The target was the plasmid stabilization protein from Sphingomonas.

Target sequence: MKLVWTGRARTDLDRVWLFLAERDIALADGVTREIQLRCDRLVEFPRIAPTVTRDIRQWSMPNIGYVVTYTIDGDQIRIRRVHHAQEDRERA

Starting nanobody, numbered sequentially along the chain: QVQLVESGGGSVQAGGSLRLSCAASGRTIDDYNLAWFRQAPGKERENVAVIFLSGELKYYAESVKGRFTISRDNAKNTVYLQMNSLKPEDTAVYYCAANDRGHWRMLKVPGMEYWGQGTQVTVSS

Computed backbone of the complex, before any changes:
């Protein structure tokens, strides 16, 4: 399996960094690094997170408060989105 | 594999303006986070500004917020630093820098993979 970050997921991670860096630059570096290291483990355990719709999987990281959305497309694990767990509360 | 060349440095009176340019070759700037750093005599090299891959997201050091603007021109493969309201404290060698995707230590010298040769900015009172 090969891990691929989409352009949108890269932008999400940059936004996470910027948000945290306004308060604590070392925290911003640490959290974004932890998200990346966790995603690297998907190569070994591609189906660790449950599907939430169709083939989209959502992996919560409660110790840091972030959620990663990914898909498995053939031999690729594609990281689609990164967001804070509380940002996912929008209701119609 | 990207080469960076700075230009636009010089001498200016306090309150004046300068525009630095950083021309990239070998690769497009679309694939890099791009930054300006500066080093004053006897001081550590420090981050001044960062522009992320999207070109919309930017970071500024507190000492330059509101006075400096980082931007890019994809057609010219060039990054700019517009410096307004210059102060003697801004006197330094200014360096253009880049890192590849997956490098998240953007405010630190070790976090940058590619560097230009630097351009001198001197602000007199």
């Amino acid at each position: 399996m090969k891990l691929v970050w989409t352009g949108r997921a890269r932008t999400d991670l940059d936004r996470v960094w910027l948000f945290l860096a306004e308060r604590d630059i070392a925290l911003a570096d640490g959290v974004t690094r932890e998200i990346q290291l966790r995603c690297d483990r998907l190569v070994e355990f591609p189906r660790i997170a449950p599907t939430v719709t169709r083939d989209i999987r959502q992996w919560s990281m409660p110790n840091i408060g972030y959620v990663v959305t990914y898909t498995i497309d053939g031999d690729q694990i594609r990281i689609r989105r990164v967001h804070h767990a509380q940002e996912d509360r929008e209701r119609a | 594999q990207v080469q960076l060349v700075e230009s636009g440095g010089g001498s200016v009176q306090a309150g004046g303006s300068l525009r630095l340019s950083c021309a990239a070759s070998g690769r497009t700037i679309d694939d890099y986070n791009l930054a300006w750093f500066r080093q004053a005599p006897g001081k550590e090299r420090e981050n001044v500004a960062v522009i992320f891959l999207s070109g919309e997201l930017k970071y500024y050091a507190e000492s330059v917020k509101g006075r400096f603007t980082i931007s890019r021109d994809n057609a010219k493969n060039t990054v700019y630093l517009q410096m307004n309201s210059l102060k003697p404290e801004d006197t330094a060698v200014y360096y253009c820098a880049a890192n590849d995707r997956g490098h998240w230590r953007m405010l630190k010298v070790p976090g940058m993979e590619y560097w230009g040769q630097g351009t001198q900015v001197t602000v007199s009172s």

All structures described here, and every gain, loss or lack of change in binding, were computed rather than measured.

## Round 1: L57Q

The mutation L57Q, in the binder's CDR2 loop, was predicted to be harmless. Leucine had rested against target D14, R15 and L18, whereas glutamine stayed against D14 and L18 and formed a hydrogen bond to the backbone of R15. The polar contact may have compensated for the lost packing, but it offered no advantage, and L57 was retained.

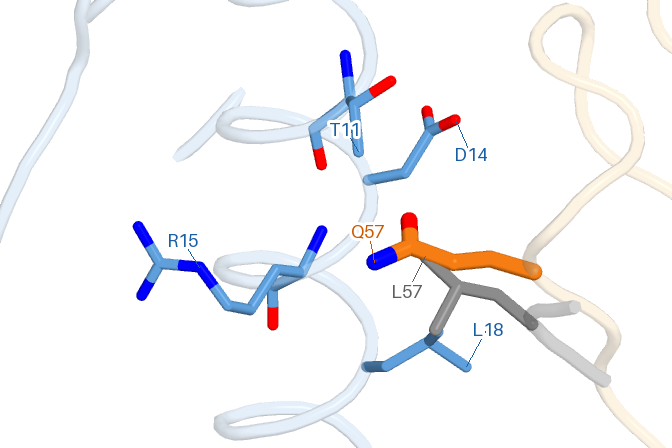
L57Q beside target T11, D14, R15 and L18, with the old side chain in gray, the new one in orange and target residues in blue. Only one of the repeated predictions is pictured each time, with dashes for its possible hydrogen bonds; the text counts only contacts that most of the models share.

## Round 2: F52Y

Predicted binding was weaker with F52Y, also in CDR2. Phenylalanine had lain against target D14, W17 and L18, but the tyrosine variant could not be placed reliably on the target. Because tyrosine adds only a hydroxyl, this largely hydrophobic site may lack either room or a partner for that group. F52 stayed.

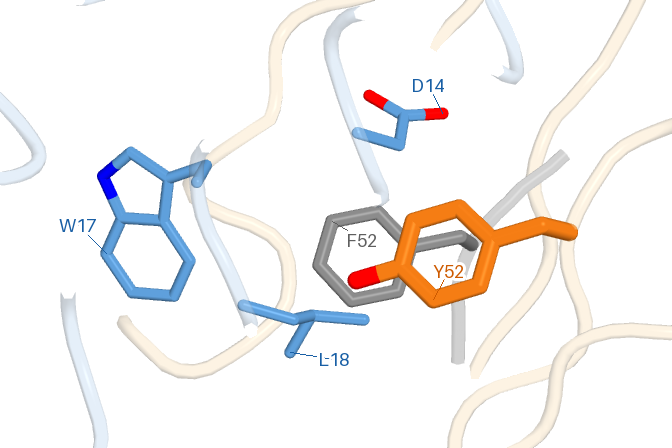
F52Y with target D14, W17 and L18.

## Round 3: F52T, L57I and Y59W

Together, the CDR2 mutations F52T, L57I and Y59W were predicted to impair binding. The original residues had all met target L18 and between them also covered D14, R15 and W17. No dependable arrangement emerged for the variant. Reshaping so much of one surface plausibly spoiled its fit, although no single mutation could be blamed, and the set was discarded.

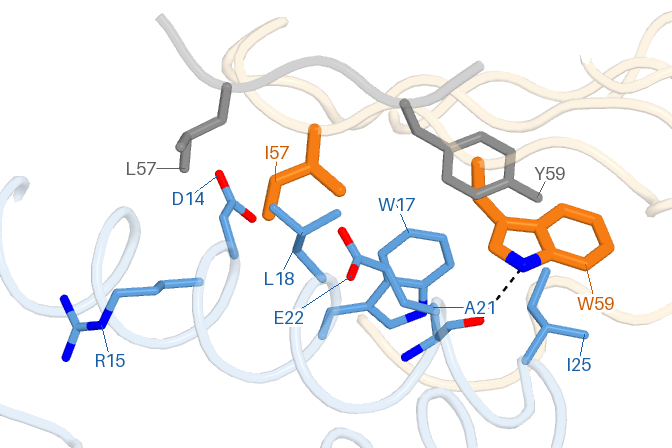
L57I and Y59W with nearby target residues, including D14, R15, W17 and L18.

## Round 4: Y59H, G102K and L107V

A variant combining Y59H in CDR2 with G102K and L107V in CDR3 was less likely to bind, by the model. Binder Y59 had contacted target W17 and L18, L107 had contacted W17 and I25, and G102 had grazed R10 and Q36. The variant's position was uncertain. Reduced hydrophobic cover for W17 or a new positive charge near R10 could have contributed. None of the mutations was kept.

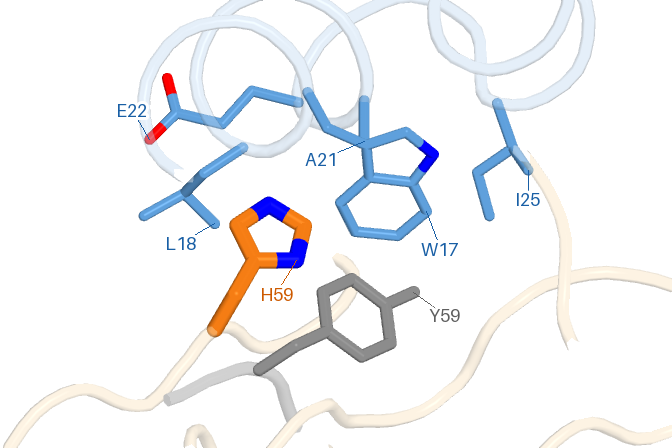
Y59H with target W17, L18, A21, E22 and I25.

## Round 5: W104R

W104R, in CDR3, was predicted to be harmful and was set aside. The tryptophan had made only marginal contact with target D29 and T32, yet the arginine variant yielded no trustworthy complex. Such light contacts did not explain the loss, though the tryptophan may have helped to shape its own loop.

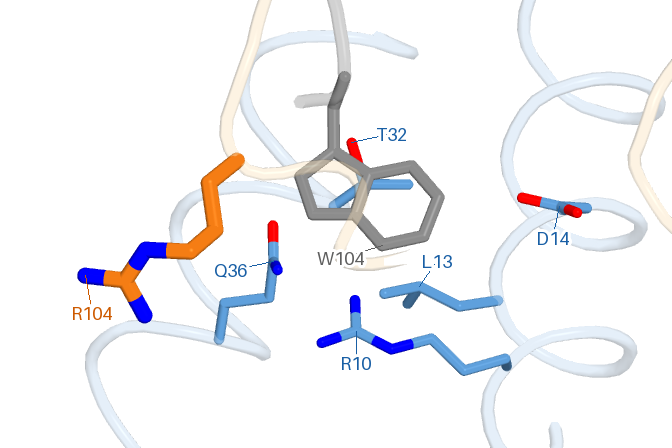
W104R, with the variant laid onto the earlier design's pose, beside target R10, L13, D14, T32 and Q36.

## Round 6: M106P

The CDR3 mutation M106P was predicted to improve binding. Where methionine had only brushed target W17, proline settled against it, and the neighbouring binder residue R105 gained contact with target D29. Proline restricts the backbone and its ring sits well on aromatic faces, so it may have both steadied the loop and improved the fit. This variant became the best design so far.

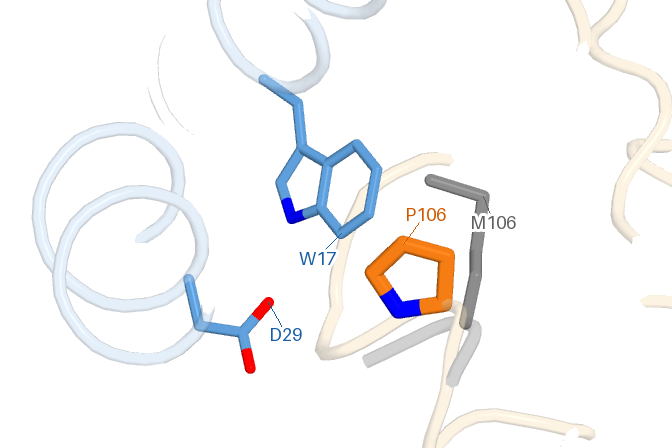
M106P with target W17 and D29.

## Round 7: L53R, S54D and G102P

Predicted binding was stronger when L53R and S54D in CDR2 and G102P in CDR3 were added. Binder L53 had leaned on target R10. Arginine preserved that contact and formed a salt bridge with target D14, at the price of placing its positive charge close to that of R10. Binder S54 had scarcely reached target T11, whereas aspartate lay against it and formed a salt bridge with target R15.

In CDR3, the faint contact of G102 with target R10 gave way to proline packing against target W5 and Q36. Binder N33 also gained a hydrogen bond to target D14. Better charge pairing and fuller packing were both plausible causes, but their shares could not be separated. All three mutations were carried forward.

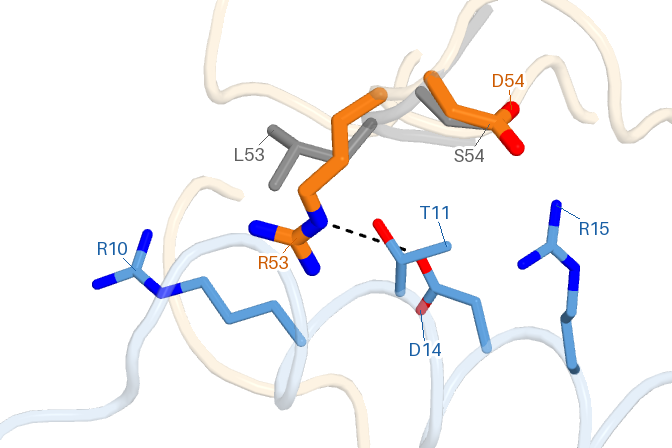
L53R and S54D with target R10, T11, D14 and R15.

## Round 8: N33F

In CDR1, N33F was predicted to impair binding relative to the best design so far. The asparagine's hydrogen bond to target D14 disappeared, phenylalanine found no lasting contact in return, and binder Y59 lost its packing against target L18. This wider effect suggested that the bulky ring disturbed neighbouring parts of the interface. N33 was retained.

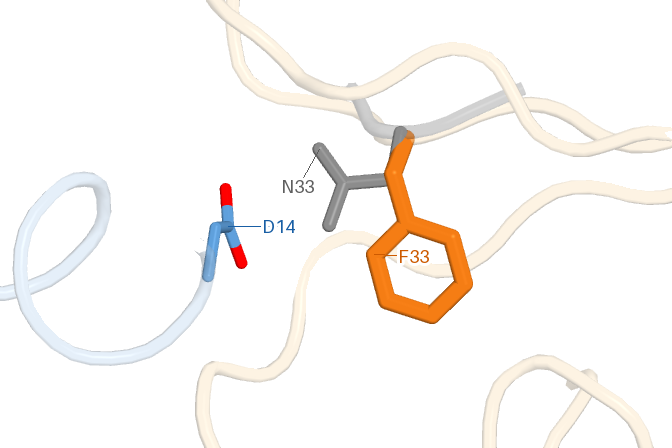
N33F with target D14.

## Round 9: R105H

With R105H in CDR3, predicted binding was much weaker. Arginine had lain against target D29, and histidine kept that contact while adding a hydrogen bond, so the contacts alone did not account for the result. Histidine is shorter and mostly uncharged at neutral pH, and may have given up an electrostatic attraction to the aspartate. The mutation was rejected.

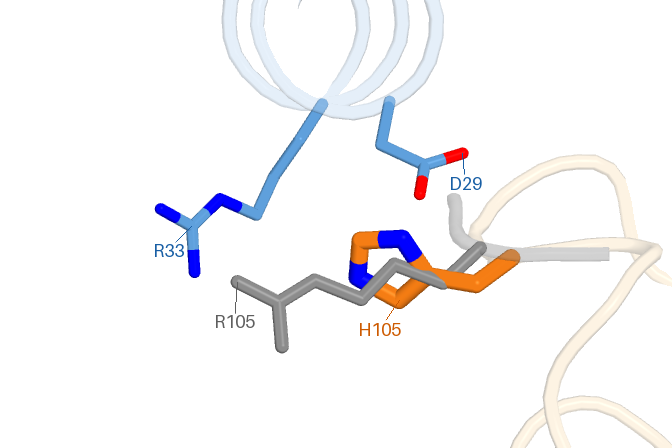
R105H with target D29 and R33.

## Round 10: H103I

H103I, in CDR3, was predicted to be helpful. Histidine had only skimmed target L13, D14, T32 and Q36. Isoleucine nestled against L13, D14, W17 and T32, and its backbone formed a hydrogen bond to Q36. A branched hydrophobic side chain probably suited the nonpolar surface around L13 and W17 better than a polar ring did. The mutation joined the best design so far.

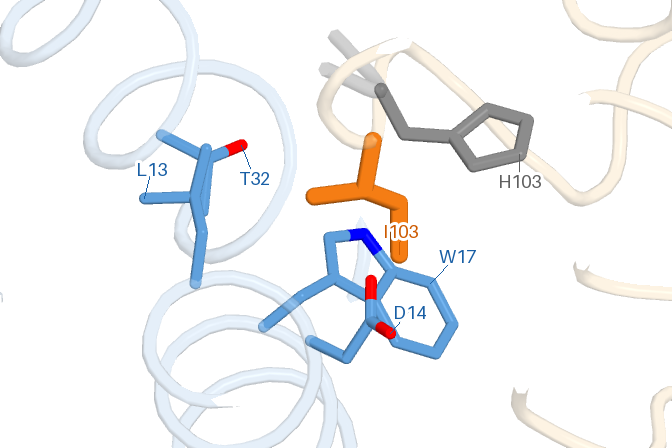
H103I with target L13, D14, W17 and T32.

## Round 11: D100L

The CDR3 mutation D100L made the design far less likely to bind, by the model. The backbone hydrogen bond from this position to target R10 survived, but binder P102 lost the contact it had by then acquired with R10. Aspartate's negative charge may have favored the nearby arginine or supported the local loop shape, roles that leucine would fill poorly. D100 stayed.

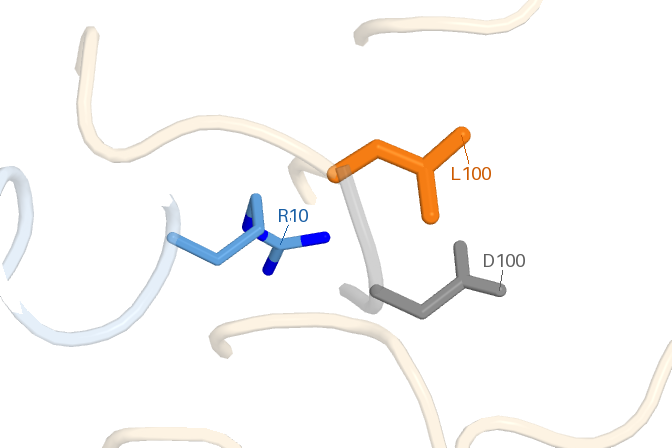
D100L with target R10.

## Round 12: R105A

Shortening a CDR3 side chain through R105A was predicted to be harmful. Arginine's packing against target D29 dwindled to a slight touch with alanine. As with histidine, the result was consistent with a preference for a long, positively charged residue near D29, although this penalty was smaller. Arginine was retained.

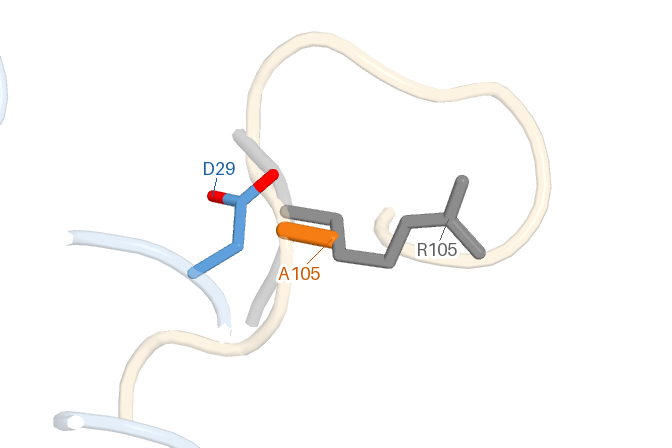
R105A with target D29.

## Round 13: K58W

K58W, in CDR2, was predicted to impair binding severely and was not kept. Lysine and tryptophan each made only glancing contact with target L18, but in the variant binder I103 no longer rested on target D14. The local contacts did not explain so large a loss, which may have arisen from an indirect shift in the loops.

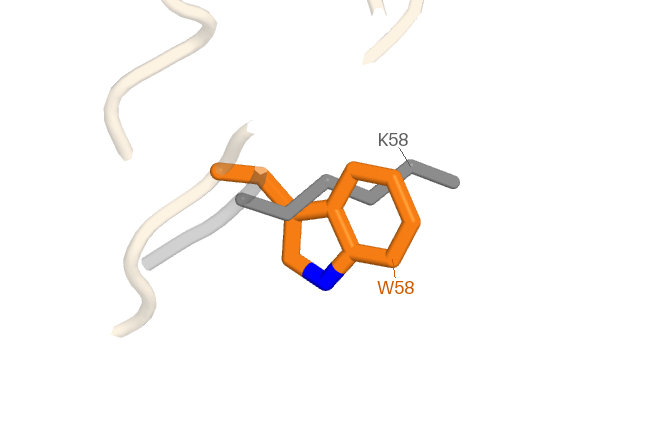
K58W, with no target residue close enough to be drawn.

## Round 14: D30E

Predicted binding was essentially unchanged by D30E in CDR1. Neither aspartate nor glutamate engaged the target consistently, and lengthening such a side chain while preserving its charge would be expected to matter little. The best design so far kept D30.

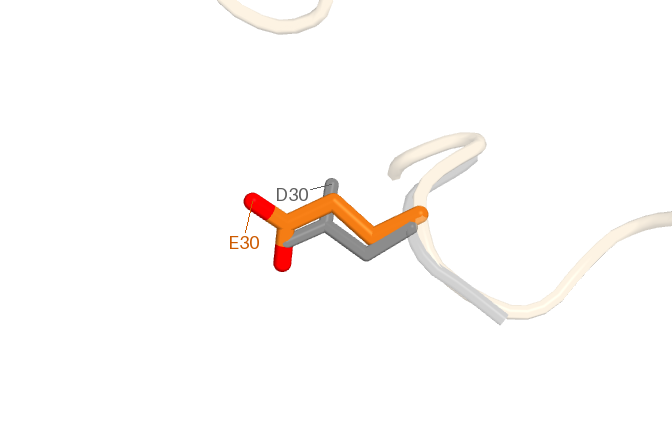
D30E, with no target residue near enough to be shown.

## Round 15: I29L, D31N and D100L

Combining I29L and D31N in CDR1 with D100L in CDR3 was predicted to be very harmful. Binder position 29 had no persistent contact before or after, and D31N removed a faint contact with target R10. L100 maintained the backbone hydrogen bond to R10, but binder I103 lost its packing against target L13, D14 and W17. D100L alone had already carried a large penalty and could have sufficed here, leaving the effects of the CDR1 mutations unresolved. None was carried forward.

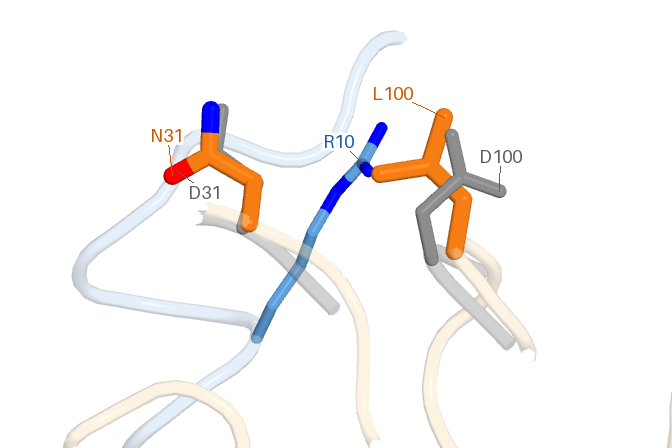
D100L and D31N with target R10.

## Round 16: E113D

E113D, in CDR3, was predicted to be neutral. Neither residue held a stable contact with the target, so shortening the acidic side chain apparently left the interface undisturbed. E113 remained in place.

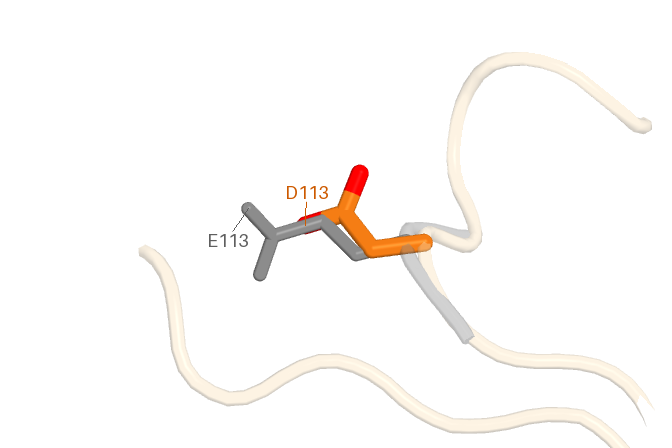
E113D, with no target residue within drawing distance.

## Round 17: N33V

By the model, the CDR1 variant N33V was about as likely to bind as the best design so far. Valine replaced the hydrogen bond to target D14 with only a light touch. That bond therefore appeared dispensable, and the earlier penalty for phenylalanine was more plausibly due to its size. Valine brought no gain, and N33 was kept.

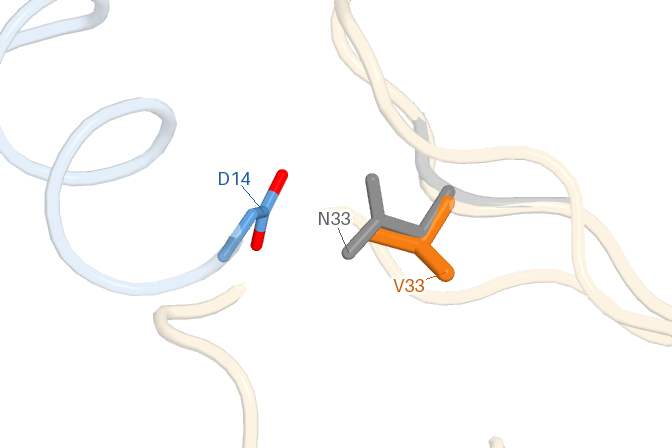
N33V with target D14.

## Round 18: R105N

Predicted binding became far weaker with R105N in CDR3, and the mutation was dropped. Like arginine, asparagine lay against target D29, and it added a hydrogen bond, but binder I103 lost its packing against target D14 and W17. Histidine, alanine and asparagine all lacked arginine's reach and dependable positive charge, which suggested that a hydrogen bond could not substitute for those properties. Why alanine cost the least remained unclear.

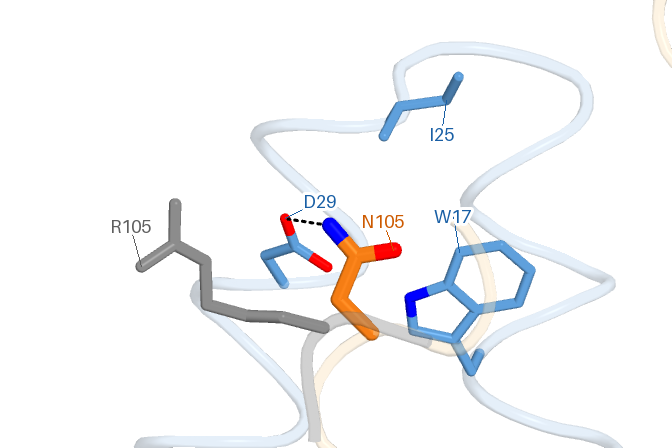
R105N with target W17, I25 and D29.

## The final design and the target's preferences

The best design overall was the one obtained in round 10. It carried L53R, S54D, G102P, H103I and M106P, its predicted binding was far stronger than that of the starting nanobody, and its interface was modelled with confidence.

Final sequence: QVQLVESGGGSVQAGGSLRLSCAASGRTIDDYNLAWFRQAPGKERENVAVIFRDGELKYYAESVKGRFTISRDNAKNTVYLQMNSLKPEDTAVYYCAANDRPIWRPLKVPGMEYWGQGTQVTVSS

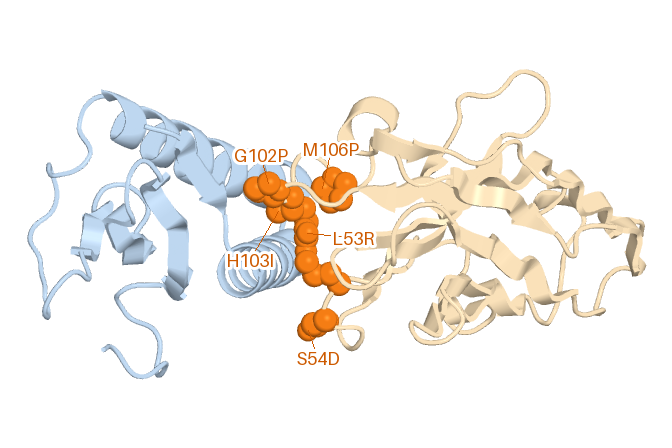
The whole final complex, with the target in pale blue, the binder in pale orange and the side chains that differ from the start as orange spheres.

The predictions favored close hydrophobic cover of the helical target surface around L13, W17, L18 and I25. On the binder, this came from aromatic F52 and Y59, aliphatic L57, I103 and L107, and the ring of P106. Isoleucine at 103 and proline at 106 were each predicted to help as single mutations, while position 57 also tolerated glutamine. Binder P102 extended the packing to target W5, R10 and Q36.

Around this core, the predictions favored complementary charge: binder R53 opposite target D14, D54 opposite R15, D100 near R10 and R105 beside D29. Support for R53, D54 and P102 came only from their joint introduction, whereas single replacements showed that the model preferred aspartate to leucine at 100 and arginine to every alternative tried at 105.

The changes to avoid, by the model, were those replacements of D100 and R105, a hydroxyl on F52, arginine in place of W104, and bulky aromatic residues at binder positions 33 and 58. An added hydrogen bond did not in itself signal stronger predicted binding, and conservative exchanges at positions 30 and 113, which did not engage the target, offered no predicted benefit.